Engineer: A glutamate, flanked by leucine and methionine on a strand, stands out in the site on our target, a DUF3019 domain-containing protein from Pseudoalteromonas.

The target is: MNKYKYILMLLPLTAFAEPSELPFTLQPDQCVALEQGQSCFIDIKVKWQTKTKGDYCLFVDEVKTQCWQATKIGLWENELEMKTDVAFSLKDSKHQMIYSGKVQYAWIYKKRKNKAVRWRMF

The starting nanobody, numbered sequentially like the target, is: QLQLVESGGGLVQPGGSLRLSCEASGFTFNLNSMGWYRQAPGKQRELVAFIHRNGIIKYADSVKGRFTISRDNAKNTVYLQMNSLRPEDTAIYYCAKIRVRPTTYDESAVDYWGKGTPVTVSS

Modelled complex:
Amino acid sequence: MNKYKYILMLLPLTAFAEPSELPFTLQPDQCVALEQGQSCFIDIKVKWQTKTKGDYCLFVDEVKTQCWQATKIGLWENELEMKTDVAFSLKDSKHQMIYSGKVQYAWIYKKRKNKAVRWRMF
Amino acid sequence: QLQLVESGGGLVQPGGSLRLSCEASGFTFNLNSMGWYRQAPGKQRELVAFIHRNGIIKYADSVKGRFTISRDNAKNTVYLQMNSLRPEDTAIYYCAKIRVRPTTYDESAVDYWGKGTPVTVSS
């Protein structure tokens, strides 16, 4: 009688979308300044995954920044200041580009200089 | 471990030159602004030169035209070329890692200090 005090078989086994659907991620992938030309700041997290174990290096604006040996997954985090897009790439030991992406620099308001056409000649 | 290792200090005659170097490790050098500060006896540490990660440079008025800051991101190194040295340039010179979000350029902007390298300009 009384047997349904079970539980729960709650099915927490349902997973969200797998990170494997995102083999190279930049989080955040955008930094928004109030005005064009202002510095914009993020705490960037880069995650990558490859199908083949190997030696890989992350480059930031073409500067070698972090390397991993004998692996197929990596995580890198840093503070980042930007006034333009910042390019990220993962390259293998043969310097072949495996992944590329960028953190986009965006703004809400244009610089005042872009409205110089409003100056009047008298 | 985060380190800033200065070199190139020493004794020099007025009008002489020195080149300071600072080799950095333990952080992502190419993503950080760097600076040179100096402290004369009995004085506060003051900015000498600043170089942004994107290459924008600032100098203290007292050294403008005589000192040159530069960086080599491949070697994780920042330099200070000091020309036309004067007795008032005598100080301990410090390499500094600058906060990503500095509010000023005084020593409160500094995230990590090197140990310093002494420079003496004396006849």

Analyst: Every structure and every effect on binding here is computed, not measured.

Engineer: Does V to M at position 100, in the binder's CDR3, improve or worsen binding?

Analyst: It is predicted to worsen it. Neither the start nor this variant has a reliable placement on the target, so contacts cannot say why.

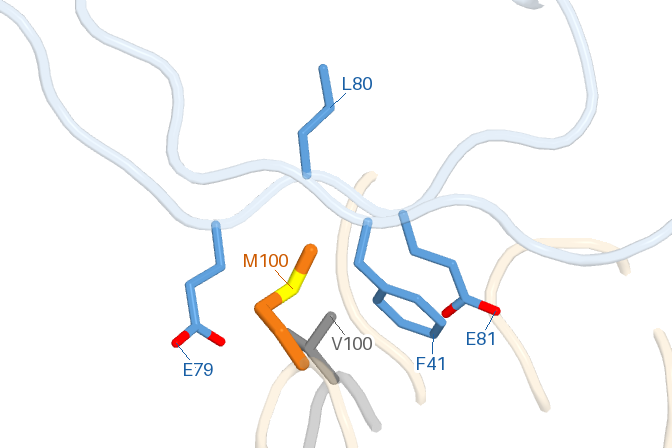
V to M at position 100, with the old side chain gray, the new one orange, and target residues F41, E79, L80 and E81 blue. Throughout, dashed lines are the polar contacts of just the one model drawn; a bond that most other predictions lack is treated as absent in the text.

Engineer: Rate N to Y at position 30, in CDR1, as positive, negative or null for affinity.

Analyst: Negative, by the prediction. A small amide becomes a bulky ring, but with the docking still uncertain, the cause is unclear.

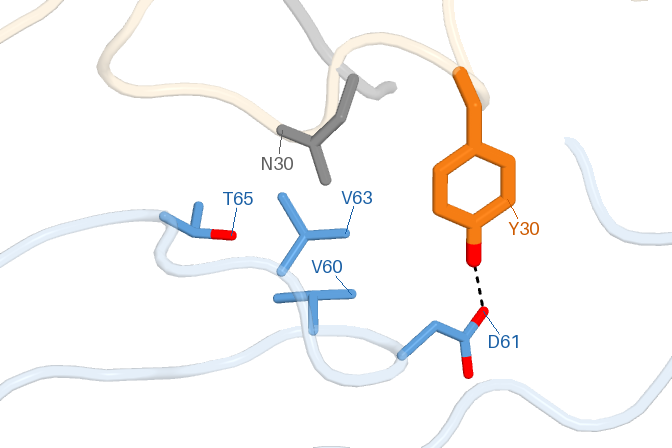
N to Y at position 30, beside target V60, D61, V63 and T65.

Engineer: Does the variant with V to G at position 100 lose affinity?

Analyst: Yes, predicted affinity falls. Glycine removes the side chain and may loosen the loop, though there are no dependable contacts to check.

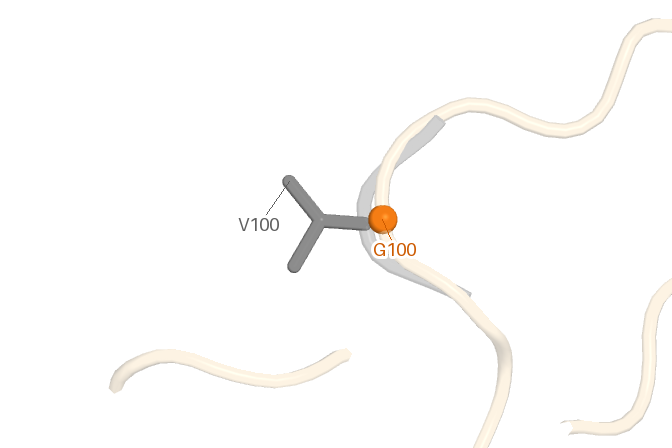
V to G at position 100, with the old binder laid onto the new pose and no target residue close enough to draw.

Engineer: Does R to M at position 101, in CDR3, help or hurt?

Analyst: It hurts modelled binding. The swap removes a positive charge, but the complex is too uncertain to show whether that matters. The start remains the best design so far.

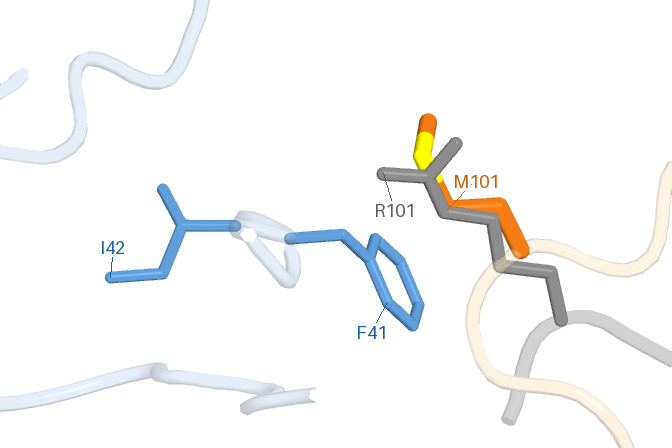
R to M at position 101, near target F41 and I42.

Engineer: How would you rate T to S at position 28, in CDR1?

Analyst: Positive for predicted affinity. The binder now has a credible placement, with S28 just brushing target T65, W76 and N78. Serine keeps the hydroxyl and drops a methyl, which may ease the fit against these strands, though such light contact explains little. S28 carries forward.

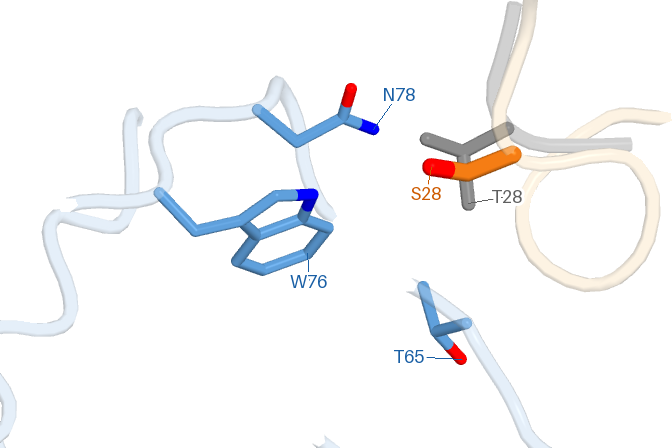
T to S at position 28, with target T65, W76 and N78.

Engineer: Is affinity lost with N to S at position 30 plus L to V at position 31?

Analyst: Yes, the predicted loss is large. Binder N30 lies against target V63 and hydrogen-bonds to T65, while binder L31 rests on W76 and N78. With both shortened, no trustworthy placement remains. They may no longer reach, but this round cannot separate them.

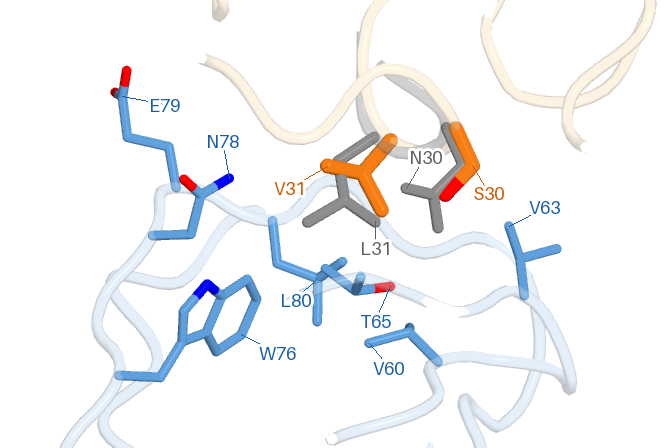
N to S at position 30 and L to V at position 31, laid onto the earlier pose near target V63, T65, W76 and N78.

Engineer: Does R to F at position 101 improve or worsen binding?

Analyst: It worsens computed binding greatly. Binder R101 leans on target F41, and with phenylalanine the docking becomes uncertain. Since methionine also fares worse, hydrophobicity alone seems a poor substitute for arginine's long, charged side chain.

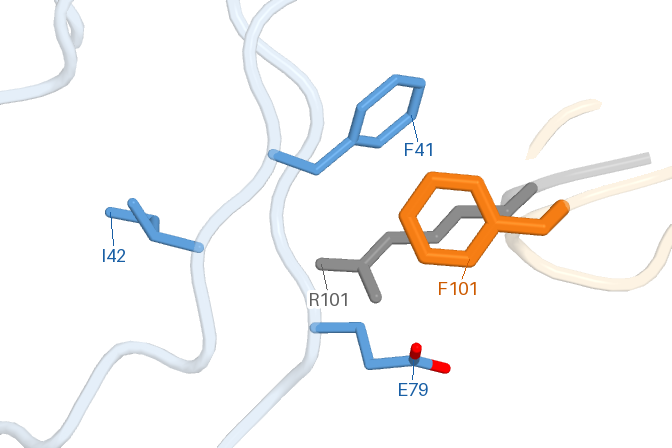
R to F at position 101, laid onto the earlier pose beside target F41, I42 and E79.

Engineer: Rate N to A at position 30 together with H to T at position 52, in CDR2.

Analyst: Negative for expected affinity. Beforehand, binder N30 meets target V63 and T65, and binder H52 hydrogen-bonds to target E81. The variant cannot be placed reliably, and this pair alone does not assign the blame.

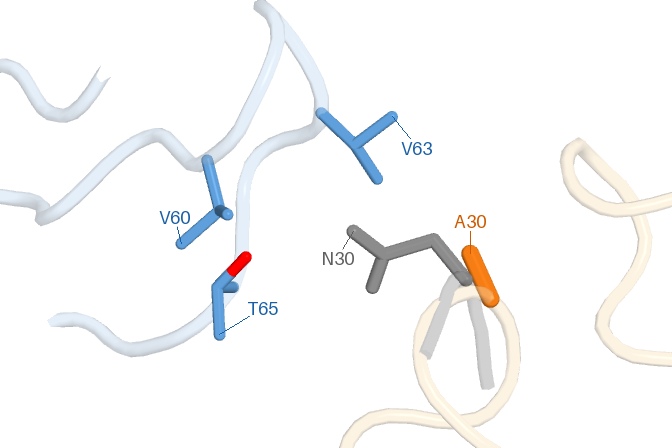
N to A at position 30, with target V60, V63 and T65.

Engineer: Does N to A at position 30 lose affinity by itself?

Analyst: Yes, predicted affinity drops sharply. Alanine lacks the amide that bonds to target T65 and offers V63 less surface, and the docking again becomes unclear. The milder loss in the previous round hints that threonine at position 52 partly compensates.

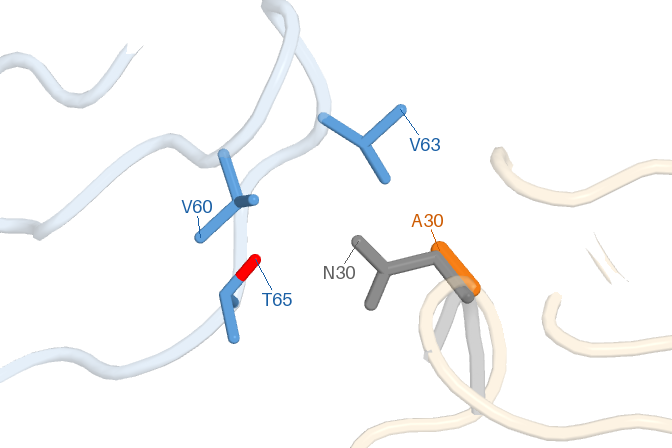
N to A at position 30, laid onto the earlier pose near target V60, V63 and T65.

Engineer: Is binding better or worse with H to S at position 52?

Analyst: Better, in the prediction. Serine keeps the hydrogen bond to target E81. Binder R53 gains a salt bridge with target D61 and packing against E81, and binder N54 gains a bond to E81's backbone. The smaller residue perhaps lets CDR2 settle closer. Binder N30 loses its bond to target T65, so that bond looks dispensable here, and binder L31 leaves N78. S52 joins S28 in the best design so far.

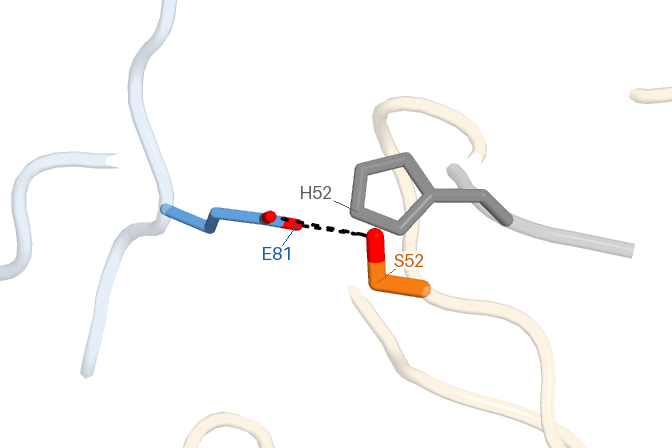
H to S at position 52, beside target E81.

Engineer: Positive, negative or null for N to V at position 54?

Analyst: Positive for modelled affinity. Binder N54 hydrogen-bonds with target E81 and touches E81 and K83. Valine gives up those bonds and nestles against E81, M82 and K83. Even charged residues have nonpolar stretches of side chain, which may suit a compact hydrophobic partner. V54 stays.

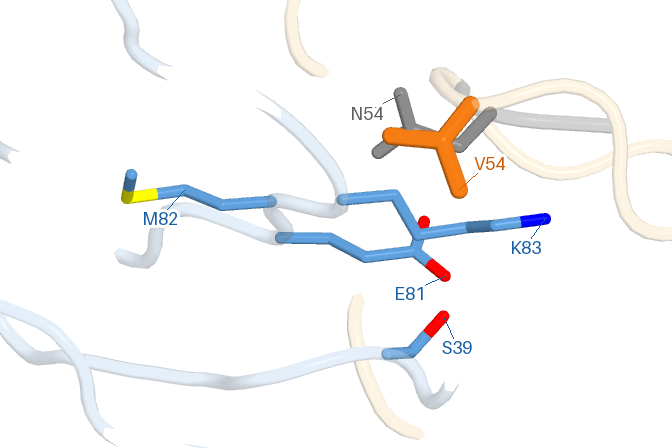
N to V at position 54, with target S39, E81, M82 and K83.

Engineer: Does L to I at position 31, with I to N at position 56, cost affinity?

Analyst: No, the pair gains predicted affinity. Binder position 31 keeps target W76 and trades V60 for N78. In CDR2, I56 only grazes target S39, E81 and K83, whereas N56 hydrogen-bonds to each, as suits an amide that both donates and accepts.

Elsewhere, binder S28 bonds to target T65's backbone, N30 regains its T65 bond, and framework N73 meets target V63. Binder R53 loses its packing against E81 and the bond from its own backbone to that residue. Both swaps carry forward, and neither can take sole credit.

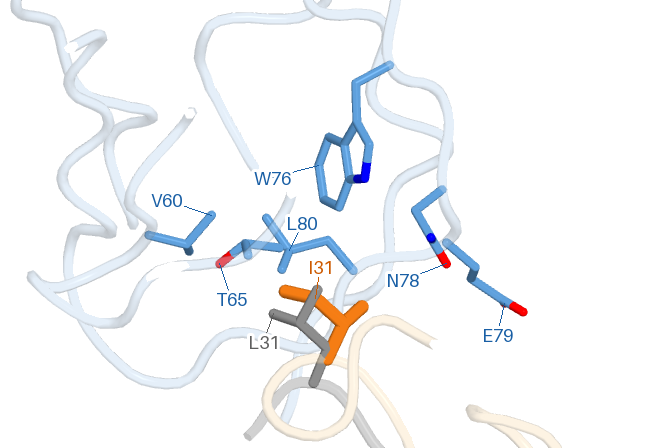
L to I at position 31, near target V60, W76 and N78.

Engineer: Does V to Y at position 54 improve or worsen binding?

Analyst: It is predicted to worsen it severely. Tyrosine retains valine's partners and adds hydrogen bonds to the target backbone at E81 and K83, while binder R53 and V100 gain contact with E81. However, binder N30 loses its bond to target T65, R53 comes off target L80, and N73 comes off target V63. The large ring may shift the whole binder.

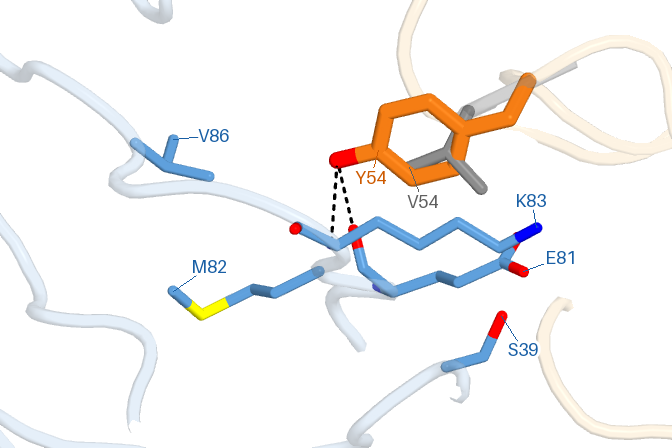
V to Y at position 54, with target S39, E81, M82, K83 and V86.

Engineer: Rate R to L at position 53 combined with N to S at position 56.

Analyst: Strongly negative for computed affinity. Binder R53 pairs with target D61, lies along L80 and bonds to E81's backbone, while binder N56 bonds to S39, E81 and K83. The variant has no convincing placement. Leucine cannot form a salt bridge and serine has less reach, so either or both could be responsible.

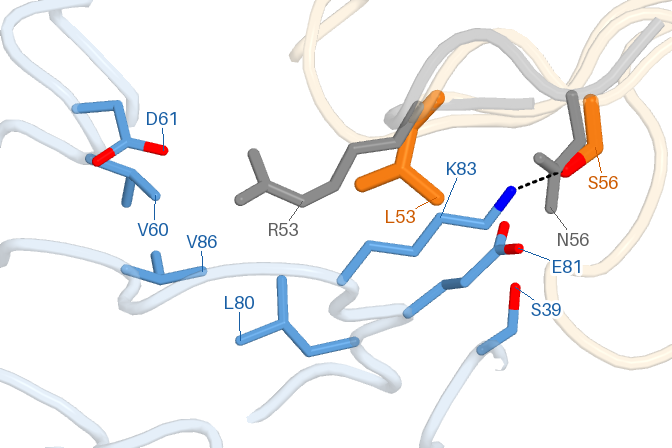
R to L at position 53 and N to S at position 56, near target S39, D61, L80, E81 and K83.

Engineer: Does V to Y at position 100 lose affinity?

Analyst: Yes, a loss is expected. Like valine, tyrosine sits against target F41 and E79. It adds a hydrogen bond to target I42's backbone, and binder I31 gains contact with L80, so the contacts do not explain the decline.

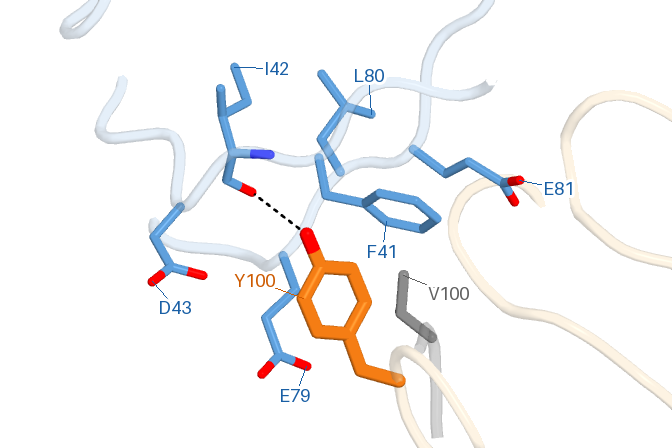
V to Y at position 100, near target F41, I42, E79 and L80.

Engineer: Which design ranks best overall?

Analyst: The one carrying S28, I31, S52, V54 and N56. Its predicted binding is far better than the start's, and its interface is modelled with confidence.

Its sequence is: QLQLVESGGGLVQPGGSLRLSCEASGFSFNINSMGWYRQAPGKQRELVAFISRVGNIKYADSVKGRFTISRDNAKNTVYLQMNSLRPEDTAIYYCAKIRVRPTTYDESAVDYWGKGTPVTVSS

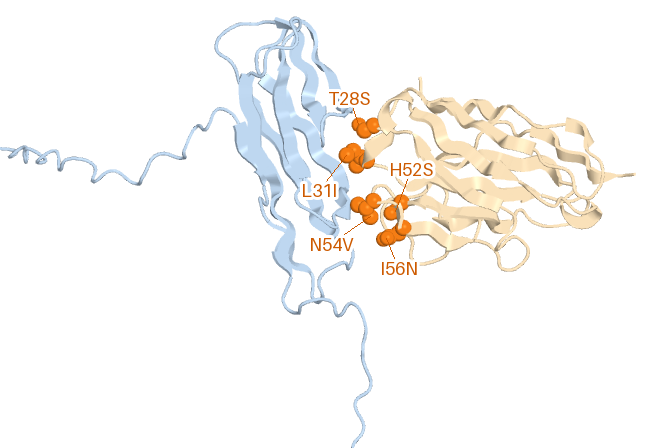
The whole final complex, with the target pale blue, the binder pale orange, and side chains that differ from the start as orange spheres.

Engineer: What does this target want from a binder?

Analyst: The predictions favor a CDR2 fitted around target E81: a small hydroxyl at position 52, arginine at 53 reaching target D61, compact valine at 54, and an amide at 56 facing target S39, E81 and K83. In CDR1, they favor serine at 28 and asparagine at 30 by target T65, and isoleucine at 31 against W76 and N78. The choices at 31, 53 and 56 rest on paired swaps only.

Binder N30 and N73 cover target V63, while binder V100 and R101 cover F41. The predictions argue against alanine or tyrosine at 30, tyrosine at 54, methionine, glycine or tyrosine at 100, and methionine or phenylalanine at 101. At 54 and 100, they prefer valine's compact packing even over side chains that offer extra hydrogen bonds.